# Nanobody designs against UPF0250 protein KA049_00085

Target, UPF0250 protein KA049_00085 from Betaproteobacteria: MTTPNNPPSALEELMEFPCDFNLKVMGYNQPELVSEVCAIIAANCSDFDPEGNVTTRASSSAKYVALTVMMRAESKAQLDVIYQALHNHPLVKITL

Starting nanobody, numbered sequentially along the chain: QVQLQESGGGLVQAGGSLRLSCAAAGRTISDFSIGWFRQAPGKEREFVGTMFDDDDFPYYADSVKGRFIISRDNAKNTVYLQMNSLKPEDTAVYYCAARGGDGGFAASFDYWGQGTQVTVSS

Predicted structure:
Amino acid sequence: MTTPNNPPSALEELMEFPCDFNLKVMGYNQPELVSEVCAIIAANCSDFDPEGNVTTRASSSAKYVALTVMMRAESKAQLDVIYQALHNHPLVKITL
Amino acid sequence: QVQLQESGGGLVQAGGSLRLSCAAAGRTISDFSIGWFRQAPGKEREFVGTMFDDDDFPYYADSVKGRFIISRDNAKNTVYLQMNSLKPEDTAVYYCAARGGDGGFAASFDYWGQGTQVTVSS
């Protein structure tokens, strides 16, 4: 048995920045989810405007909500910071 | 540590059905959220759907919603992907993955199977 291993995500290494990026997050269906996710992105993305750039879709049970956030990604390092913050957020279940 | 083994891939005609299995060893599969992913040659890995560890209702990518069904059989320690109404564009290597802890970028799923090939002929 090997250590945890993700097959290589070749596209991350092939991304050209800056680019438009659709960040997808799945979290608990609670009132604060969208605003707190957007706050994390806004803290790391200088021209982020949530108006018209966030779509949601509830799971069939409505226990979870999937957010798709359209943002301008400037670098892999920027995305890594955002993903780490989302990963640590108690309402976020899965990041993609 | 959990080990995942996909099985059930093969060649199938368009419009057909195929069921993939993701068998877990070492740990109880219901302790994890299980995701299905696929990767066609020369393309990025694509999310297919997930079964959350605390919800019996899966979430699906738009491209497969209504055609694919994820289910879990805890007695067999296995998650399934039932693929119906298959199209040539569904041709890919299919991976199951388990979320063992909170992940970061692409690392939300820490444990991956080796993949099983699905080929859909026209």
């Amino acid at each position: 048995m090997t250590t945890p291993n993700n097959p290589p995500s070749a596209l991350e290494e092939l991304m050209e920045f800056p680019c438009d990026f659709n960040l997808k997050v799945m979290g608990y269906n609670q009132p604060e989810l969208v605003s707190e996710v957007c706050a994390i992105i806004a803290a790391n993305c200088s021209d982020f405007d949530p108006e018209g750039n966030v779509t949601t879709r509830a799971s069939s049970s409505a226990k979870y909500v999937a957010l798709t956030v359209m943002m301008r990604a400037e670098s892999k390092a920027q995305l890594d910071v955002i993903y780490q913050a989302l990963h640590n957020h108690p309402l976020v279940k899965i990041t993609l | 540590q959990v080990q995942l083994q996909e099985s059930g891939g093969g060649l199938v005609q368009a419009g057909g059905s195929l069921r993939l299995s993701c068998a877990a060893a070492g740990r109880t599969i219901s302790d994890f959220s299980i995701g299905w992913f696929r990767q066609a040659p020369g393309k990025e890995r694509e999310f297919v759907g997930t079964m959350f560890d605390d919800d019996d209702f899966p979430y699906y990518a738009d491209s497969v919603k209504g055609r694919f069904i994820i289910s879990r059989d805890n007695a067999k320690n296995t998650v399934y992907l039932q693929m119906n109404s298959l199209k040539p564009e569904d041709t890919a290597v299919y991976y199951c993955a388990a979320r063992g802890g909170d992940g970061g970028f692409a690392a939300s799923f820490d444990y991956w199977g080796q993949g099983t090939q699905v080929t859909v002929s026209s």

All structures and outcomes here are computed predictions about the binding interface, not measurements.

## Design 1

Is Phe105→Arg, in the binder's CDR3, expected to enhance or reduce affinity?

Result: It is expected to reduce it. In the starting design, which serves as the reference, Phe105 rests against the target's Glu12 and Tyr83. The arginine variant cannot be placed reliably, so the cause is unclear, and the reference stays.

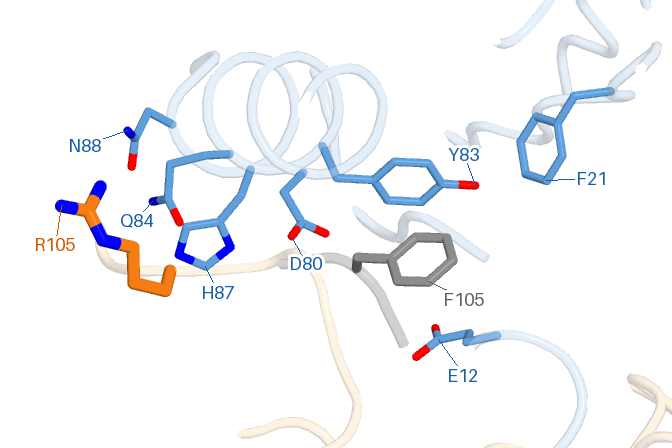
Phe105→Arg laid onto the reference pose near the target's Glu12, Tyr83 and His87, with the old side chain gray, the new one orange and target residues blue. Here and below, any dashes link polar atoms that lie close in one sampled model; only those that persist from model to model count as bonds in the text.

## Design 2

Is the interaction likely to be reinforced by Tyr59→Arg, in the binder's CDR2?

Result: No, it is likely to be severely undermined. Tyr59 lies against the target's Met26, Arg57, Ser59 and Ala66 and hydrogen-bonds to that arginine. The variant has no dependable pose, but it plausibly suffers from losing the ring and bringing two positive charges together.

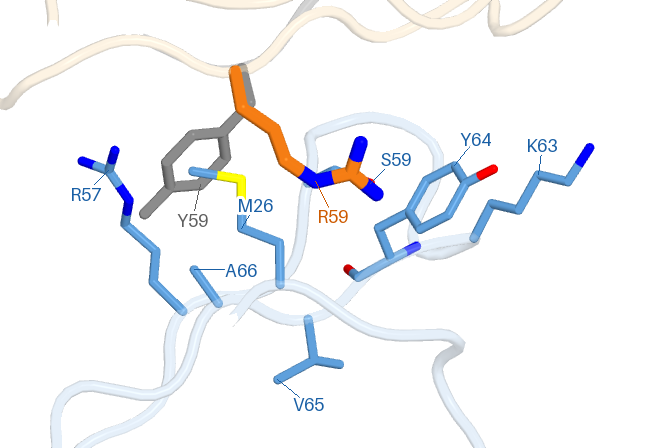
Tyr59→Arg laid onto the reference pose, with the target's Met26, Arg57, Ser59 and Ala66.

## Design 3

Which is predicted to bind more tightly, the reference or the CDR3 variant Arg99→Leu?

Result: The reference. The binder's Arg99 hydrogen-bonds to the backbone of the target's Lys93, which a leucine side chain cannot do. That may explain the loss, although the variant's position on the target is uncertain.

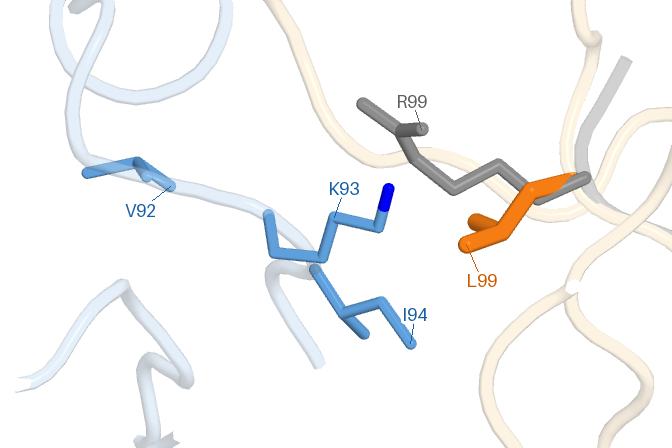
Arg99→Leu laid onto the reference pose, with the target's Val92, Lys93 and Ile94.

## Design 4

Would Tyr59→Asp strengthen the binder's predicted grip?

Result: No, it weakens it greatly. Aspartate complements the charge of the target's Arg57, but is probably too short and polar to cover Met26 and Ala66 as tyrosine does. No trustworthy pose emerges to confirm this.

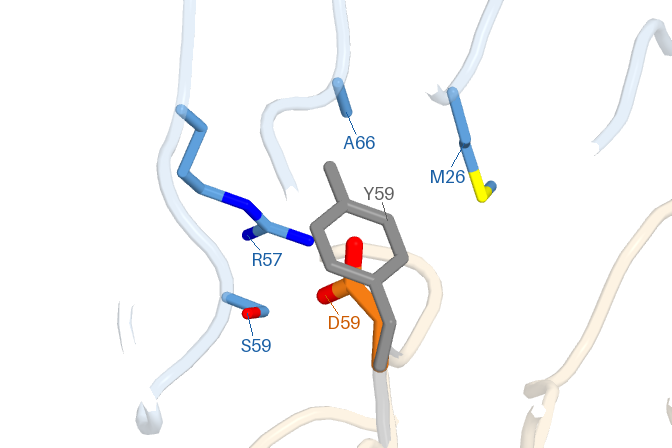
Tyr59→Asp laid onto the reference pose, with the target's Met26, Arg57, Ser59 and Ala66.

## Design 5

Is Tyr111→Pro, in the binder's CDR3, harmful or helpful to predicted binding?

Result: Very harmful, apparently. Tyr111 has no lasting contact with the target and the variant cannot be placed with confidence, so contacts do not explain this. Proline restricts the backbone and might distort the loop between the binder's Phe109 and Trp112, both of which touch the target.

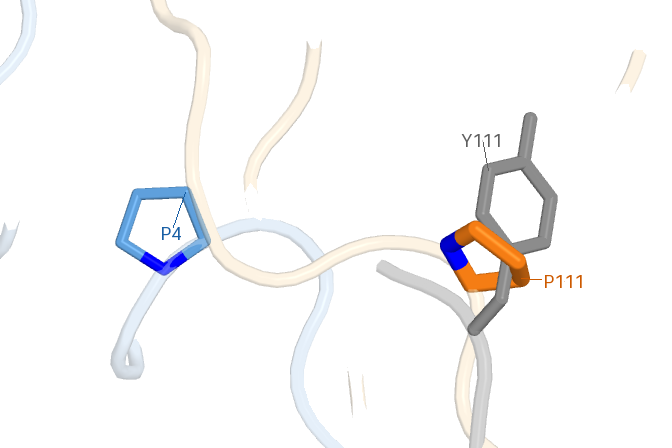
Tyr111→Pro, with the target's Pro4.

## Design 6

Does the binder's Tyr59→Trp substitution leave predicted binding intact?

Result: No, it impairs it, though less than arginine or aspartate does. Tryptophan still covers the target's Met26, Arg57, Ser59 and Ala66 and also reaches Ala58, but the hydrogen bond to Arg57 disappears. A larger ring seems not to compensate for tyrosine's hydroxyl.

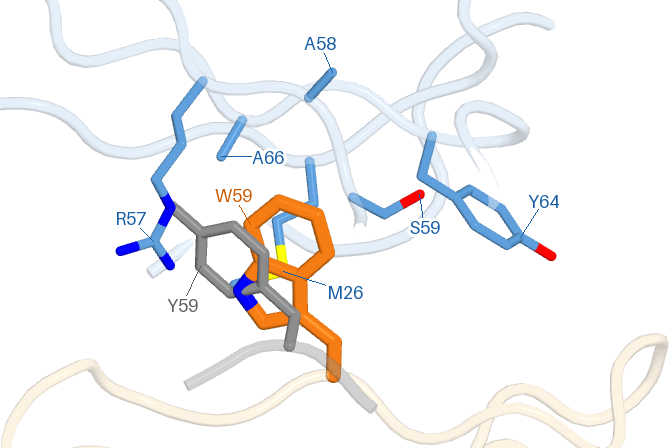
Tyr59→Trp, with the target's Met26, Arg57, Ala58, Ser59 and Ala66.

## Design 7

Is Phe57→Asp, in the binder's CDR2, expected to raise or lower affinity?

Result: It is expected to raise it greatly, and this design becomes the reference. Phenylalanine only leans on the target's Ser61. Aspartate hydrogen-bonds to the target's Ser59 and Ser61 and to the backbone of Ser60, Ser61 and Lys63, while fitting against Tyr64. This polar loop appears to suit a compact carboxylate that can accept several hydrogen bonds at once.

Nearby, the binder's Asp55 gives up its bond to the target's Ser61 and takes over from Asp54 in the salt bridge to the target's Lys63. The binder's Ser33 and Asp54 also gain contact with the target's Ile94 and Tyr28, respectively.

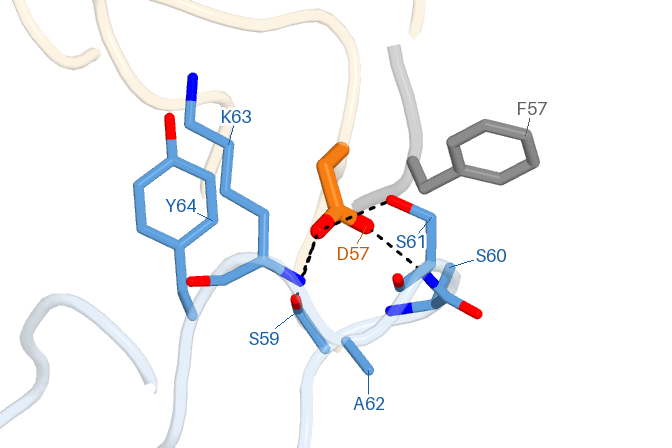
Phe57→Asp, with the target's residues Ser59 through Tyr64.

## Design 8

Is Ala107→Lys, in the binder's CDR3, likely to reinforce the interaction?

Result: No, it likely leaves it as is, and the reference stays. Alanine has no consistent contact here, and lysine only grazes the target's His87 and Thr95, seemingly finding no partner for its charge. The binder's Asp57 loses a hydrogen bond to the target's Ser61 without evident cost.

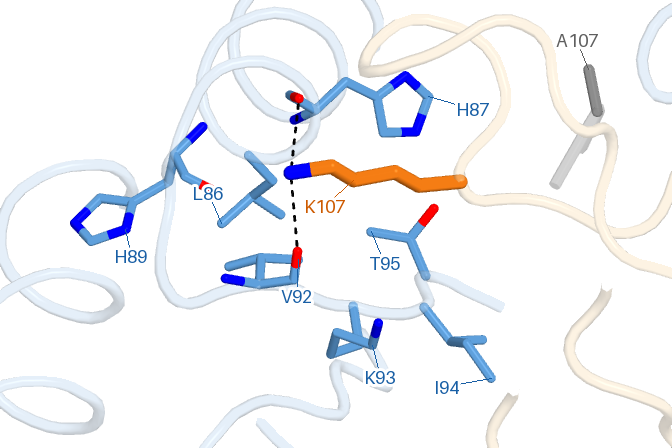
Ala107→Lys, with the old binder laid onto the new pose near the target's His87 and Thr95.

## Design 9

Compare the binder's Phe105→Tyr variant with the reference: which is predicted to bind more tightly?

Result: Neither; they look equivalent, so the reference stays. Phe105 is now modelled against the target's Glu12, Met15, Phe21, Leu79, Asp80 and Tyr83, with a backbone hydrogen bond to Asp80. Tyrosine touches only the target's Gln84, and the binder's Asp57 again loses a bond to the target's Ser61. That so much can change without effect suggests the phenylalanine is no firm anchor.

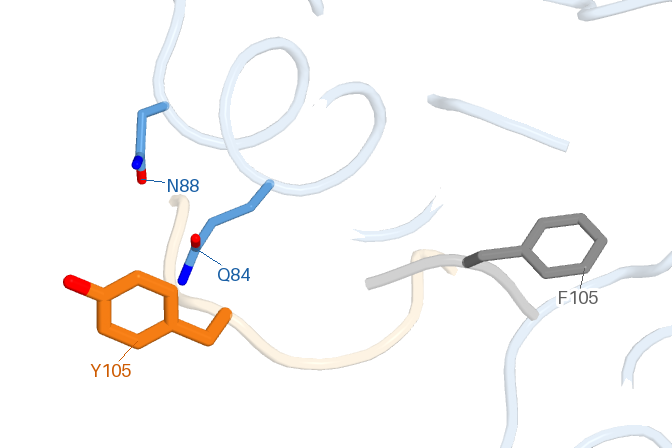
Phe105→Tyr, with the old binder laid onto the new pose near the target's Gln84 and Asn88.

## Design 10

Would the binder's Asp57→Asn substitution tighten its modelled hold on the target?

Result: No, it loosens it. Asparagine is nearly the same size but only rests on the target's Ser61, with none of aspartate's hydrogen bonds. The binder's Asp55 also loses its salt bridge to the target's Lys63, and new contacts from Trp112 to the target's Asn6 and Pro7 do not make up the difference. The loop seems to need the charged pair of acceptor oxygens.

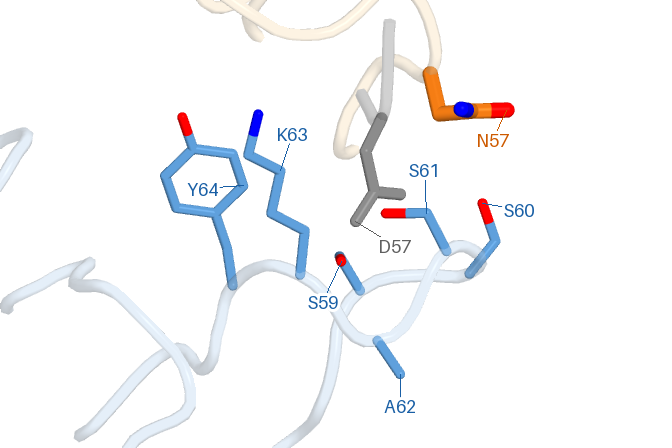
Asp57→Asn, with the target's residues Ser59 through Tyr64.

## Design 11

Is Phe52→Met, in the binder's CDR2, predicted to be harmful or helpful?

Result: Very harmful, apparently. Methionine meets the same target residues as phenylalanine: Met26, Tyr64, Lys93 and Ile94. However, the binder shifts, and its Phe47 and Ser33 lose contact with the target's Met26 and Ile94, respectively. A flat, rigid ring may seat the binder on this surface in a way that a flexible chain cannot.

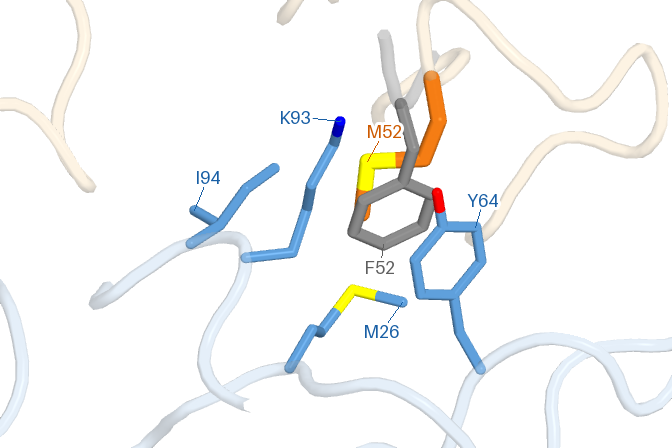
Phe52→Met, with the target's Met26, Tyr64, Lys93 and Ile94.

## Design 12

Does Ser108→Phe, in the binder's CDR3, preserve predicted binding?

Result: No, it impairs it severely. In the reference, serine hydrogen-bonds to both the backbone and the side chain of the target's Thr95. Phenylalanine trades these bonds for packing against Tyr83, His87 and Thr95, and the salt bridge from the binder's Asp55 to the target's Lys63 also goes. A small polar residue probably fits this strand better than a bulky ring.

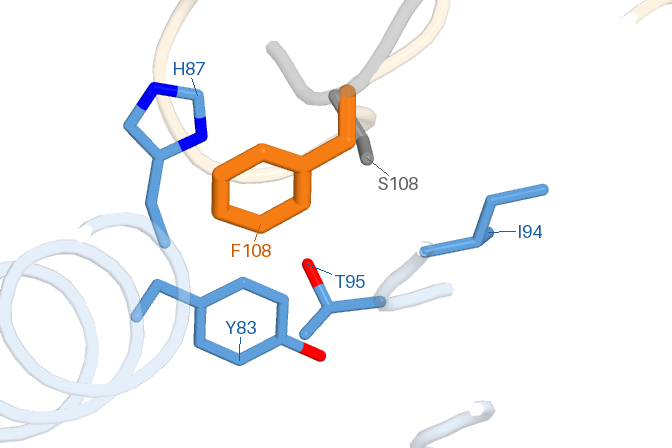
Ser108→Phe, with the target's Tyr83, His87, Ile94 and Thr95.

## Design 13

Is the binder's Asp57→Tyr substitution expected to enhance or reduce affinity?

Result: It is expected to reduce it. Like the original phenylalanine, tyrosine merely leans on the target's Ser61, and the salt bridge to the target's Lys63 passes from the binder's Asp55 back to Asp54. A hydroxyl on a large ring seems unable to reproduce aspartate's hydrogen-bond network.

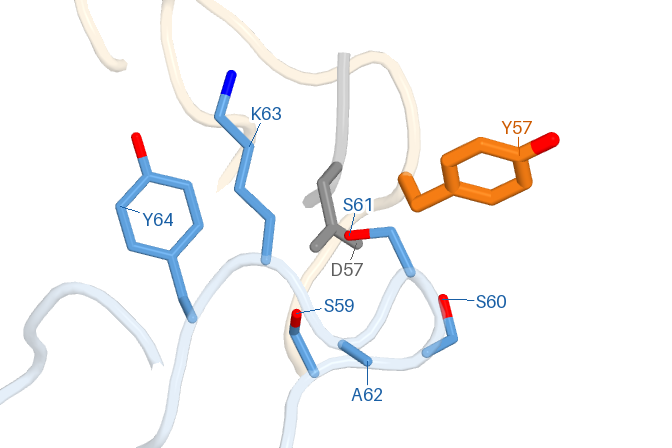
Asp57→Tyr, with the target's residues Ser59 through Tyr64.

## Design 14

Is the interaction likely to be reinforced by Pro58→Thr, in the binder's CDR2?

Result: Yes, it likely is, and this design, which retains Asp57, becomes the reference. Proline already bonds to the target's Ser60 through its backbone. Threonine keeps those bonds and adds one from its hydroxyl, a plausible source of the gain.

The binder also shifts, so the new bond may not be the whole explanation. Its Glu44 and Trp112 now meet the target's Leu11 and Pro7, while its Ser33, Asp54 and Asp55 lose packing against Ile94, Tyr28 and Tyr64, respectively.

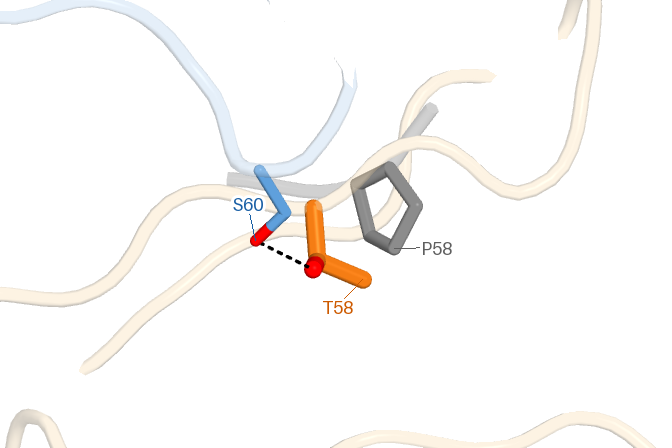
Pro58→Thr, with the target's Ser60.

## Design 15

Which should bind more tightly in the prediction, the CDR3 variant Asp110→Leu or the reference?

Result: Neither; they look alike, and the reference stays. Aspartate only brushes the target's Pro4 and Asn5, and leucine makes no persistent contact. This side chain probably contributes little at the rim of the interface.

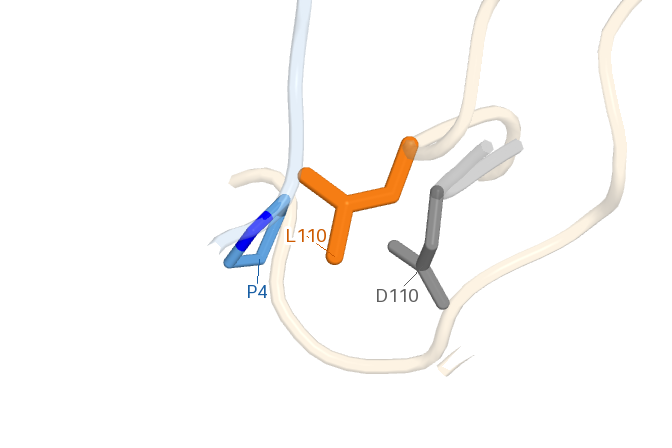
Asp110→Leu, with the target's Pro4.

## Design 16

Would Phe105→Glu strengthen the binder's predicted grip?

Result: No, it stays roughly where it was, and the substitution is not kept. In this reference, phenylalanine only skims the target's His87 and Asn88, and glutamate skims His87. The binder's Arg99 and the backbone of Gly104 gain hydrogen bonds to that histidine without net benefit. The ring looks dispensable, so its loss alone is unlikely to explain the earlier arginine result.

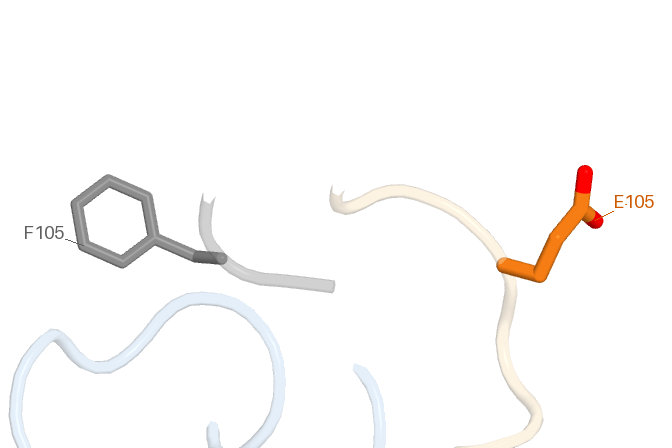
Phe105→Glu, with the old binder laid onto the new pose and no target residue near enough to draw.

## Design 17

Is the binder's Tyr59→Glu substitution harmful or helpful in the model?

Result: Very harmful, apparently. Glutamate forms a salt bridge with the target's Arg57 and still touches Met26, but no longer covers Ser59 or Ala66. The binder's Asp57 also loses its bond to the backbone of the target's Lys63. Charge pairing seems a poor exchange for the ring's broad contact.

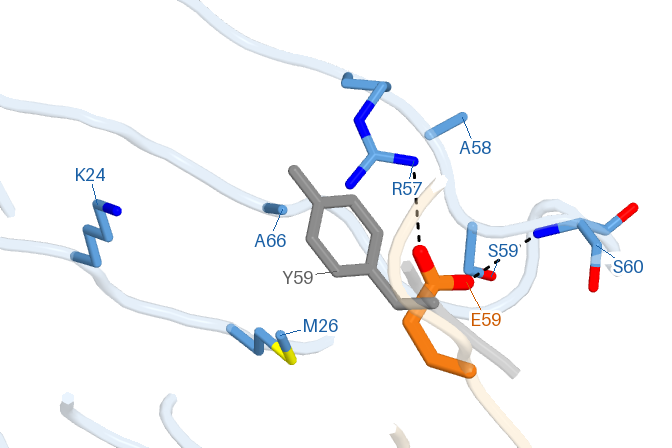
Tyr59→Glu, with the target's Met26, Arg57, Ser59 and Ala66.

## Design 18

With the binder now carrying Asp57 and Thr58, does Tyr59→Asp leave predicted binding intact?

Result: No, it again impairs it severely. Aspartate pairs with the target's Arg57 but loses contact with Met26, Ser59 and Ala66. The binder's Asp62 also loses its own salt bridge to that arginine, so one ion pair appears simply to replace another while the aromatic packing is lost.

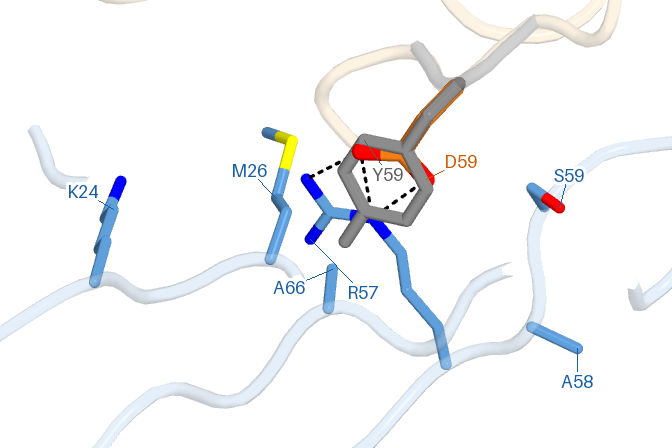
Tyr59→Asp, with the target's Met26, Arg57, Ser59 and Ala66.

## What the predictions favor

Design 14, carrying Phe57→Asp and Pro58→Thr, is the best overall. It is predicted to bind far better than the start, with moderate confidence in the modelled interface.

Final sequence: QVQLQESGGGLVQAGGSLRLSCAAAGRTISDFSIGWFRQAPGKEREFVGTMFDDDDDTYYADSVKGRFIISRDNAKNTVYLQMNSLKPEDTAVYYCAARGGDGGFAASFDYWGQGTQVTVSS

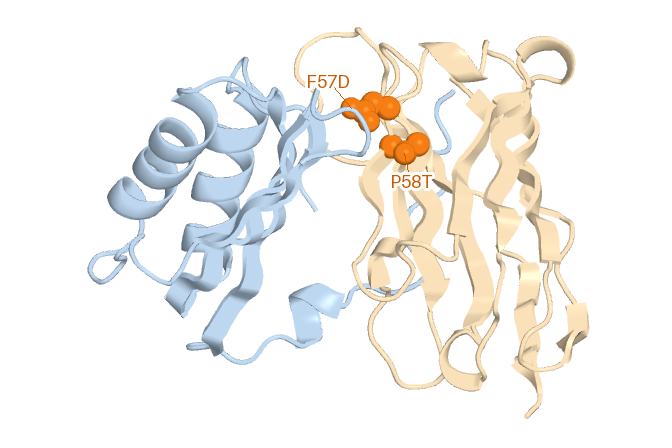
The final complex, with the target pale blue, the binder pale orange and the substituted side chains Asp57 and Thr58 as orange spheres.

The predictions favor a CDR2 that offers polar groups to the target's loop and rings to its strands. The target's Ser59–Lys63 loop prefers aspartate at binder position 57 over asparagine or an aromatic residue, and threonine over proline at 58. The strand surface around the target's Met26 prefers the binder's Phe52 over methionine, and Tyr59, which both packs and hydrogen-bonds, over every replacement tried.

In CDR3, the predictions favor keeping Arg99 and a small polar residue at 108, near the target's Lys93 and Thr95. Binder positions 105, 107 and 110 look more tolerant but yield no gain. Other modelled contacts are untested: the binder's Asp53, Asp54 and Asp55 pair with the target's Lys93 or Lys63, and its Phe37, Phe47 and Phe109 surround the target's Leu96.

The changes to avoid in the binder are charge at 59, even where a salt bridge forms, a bulky ring at 108, leucine at 99, arginine at 105 and proline at 111.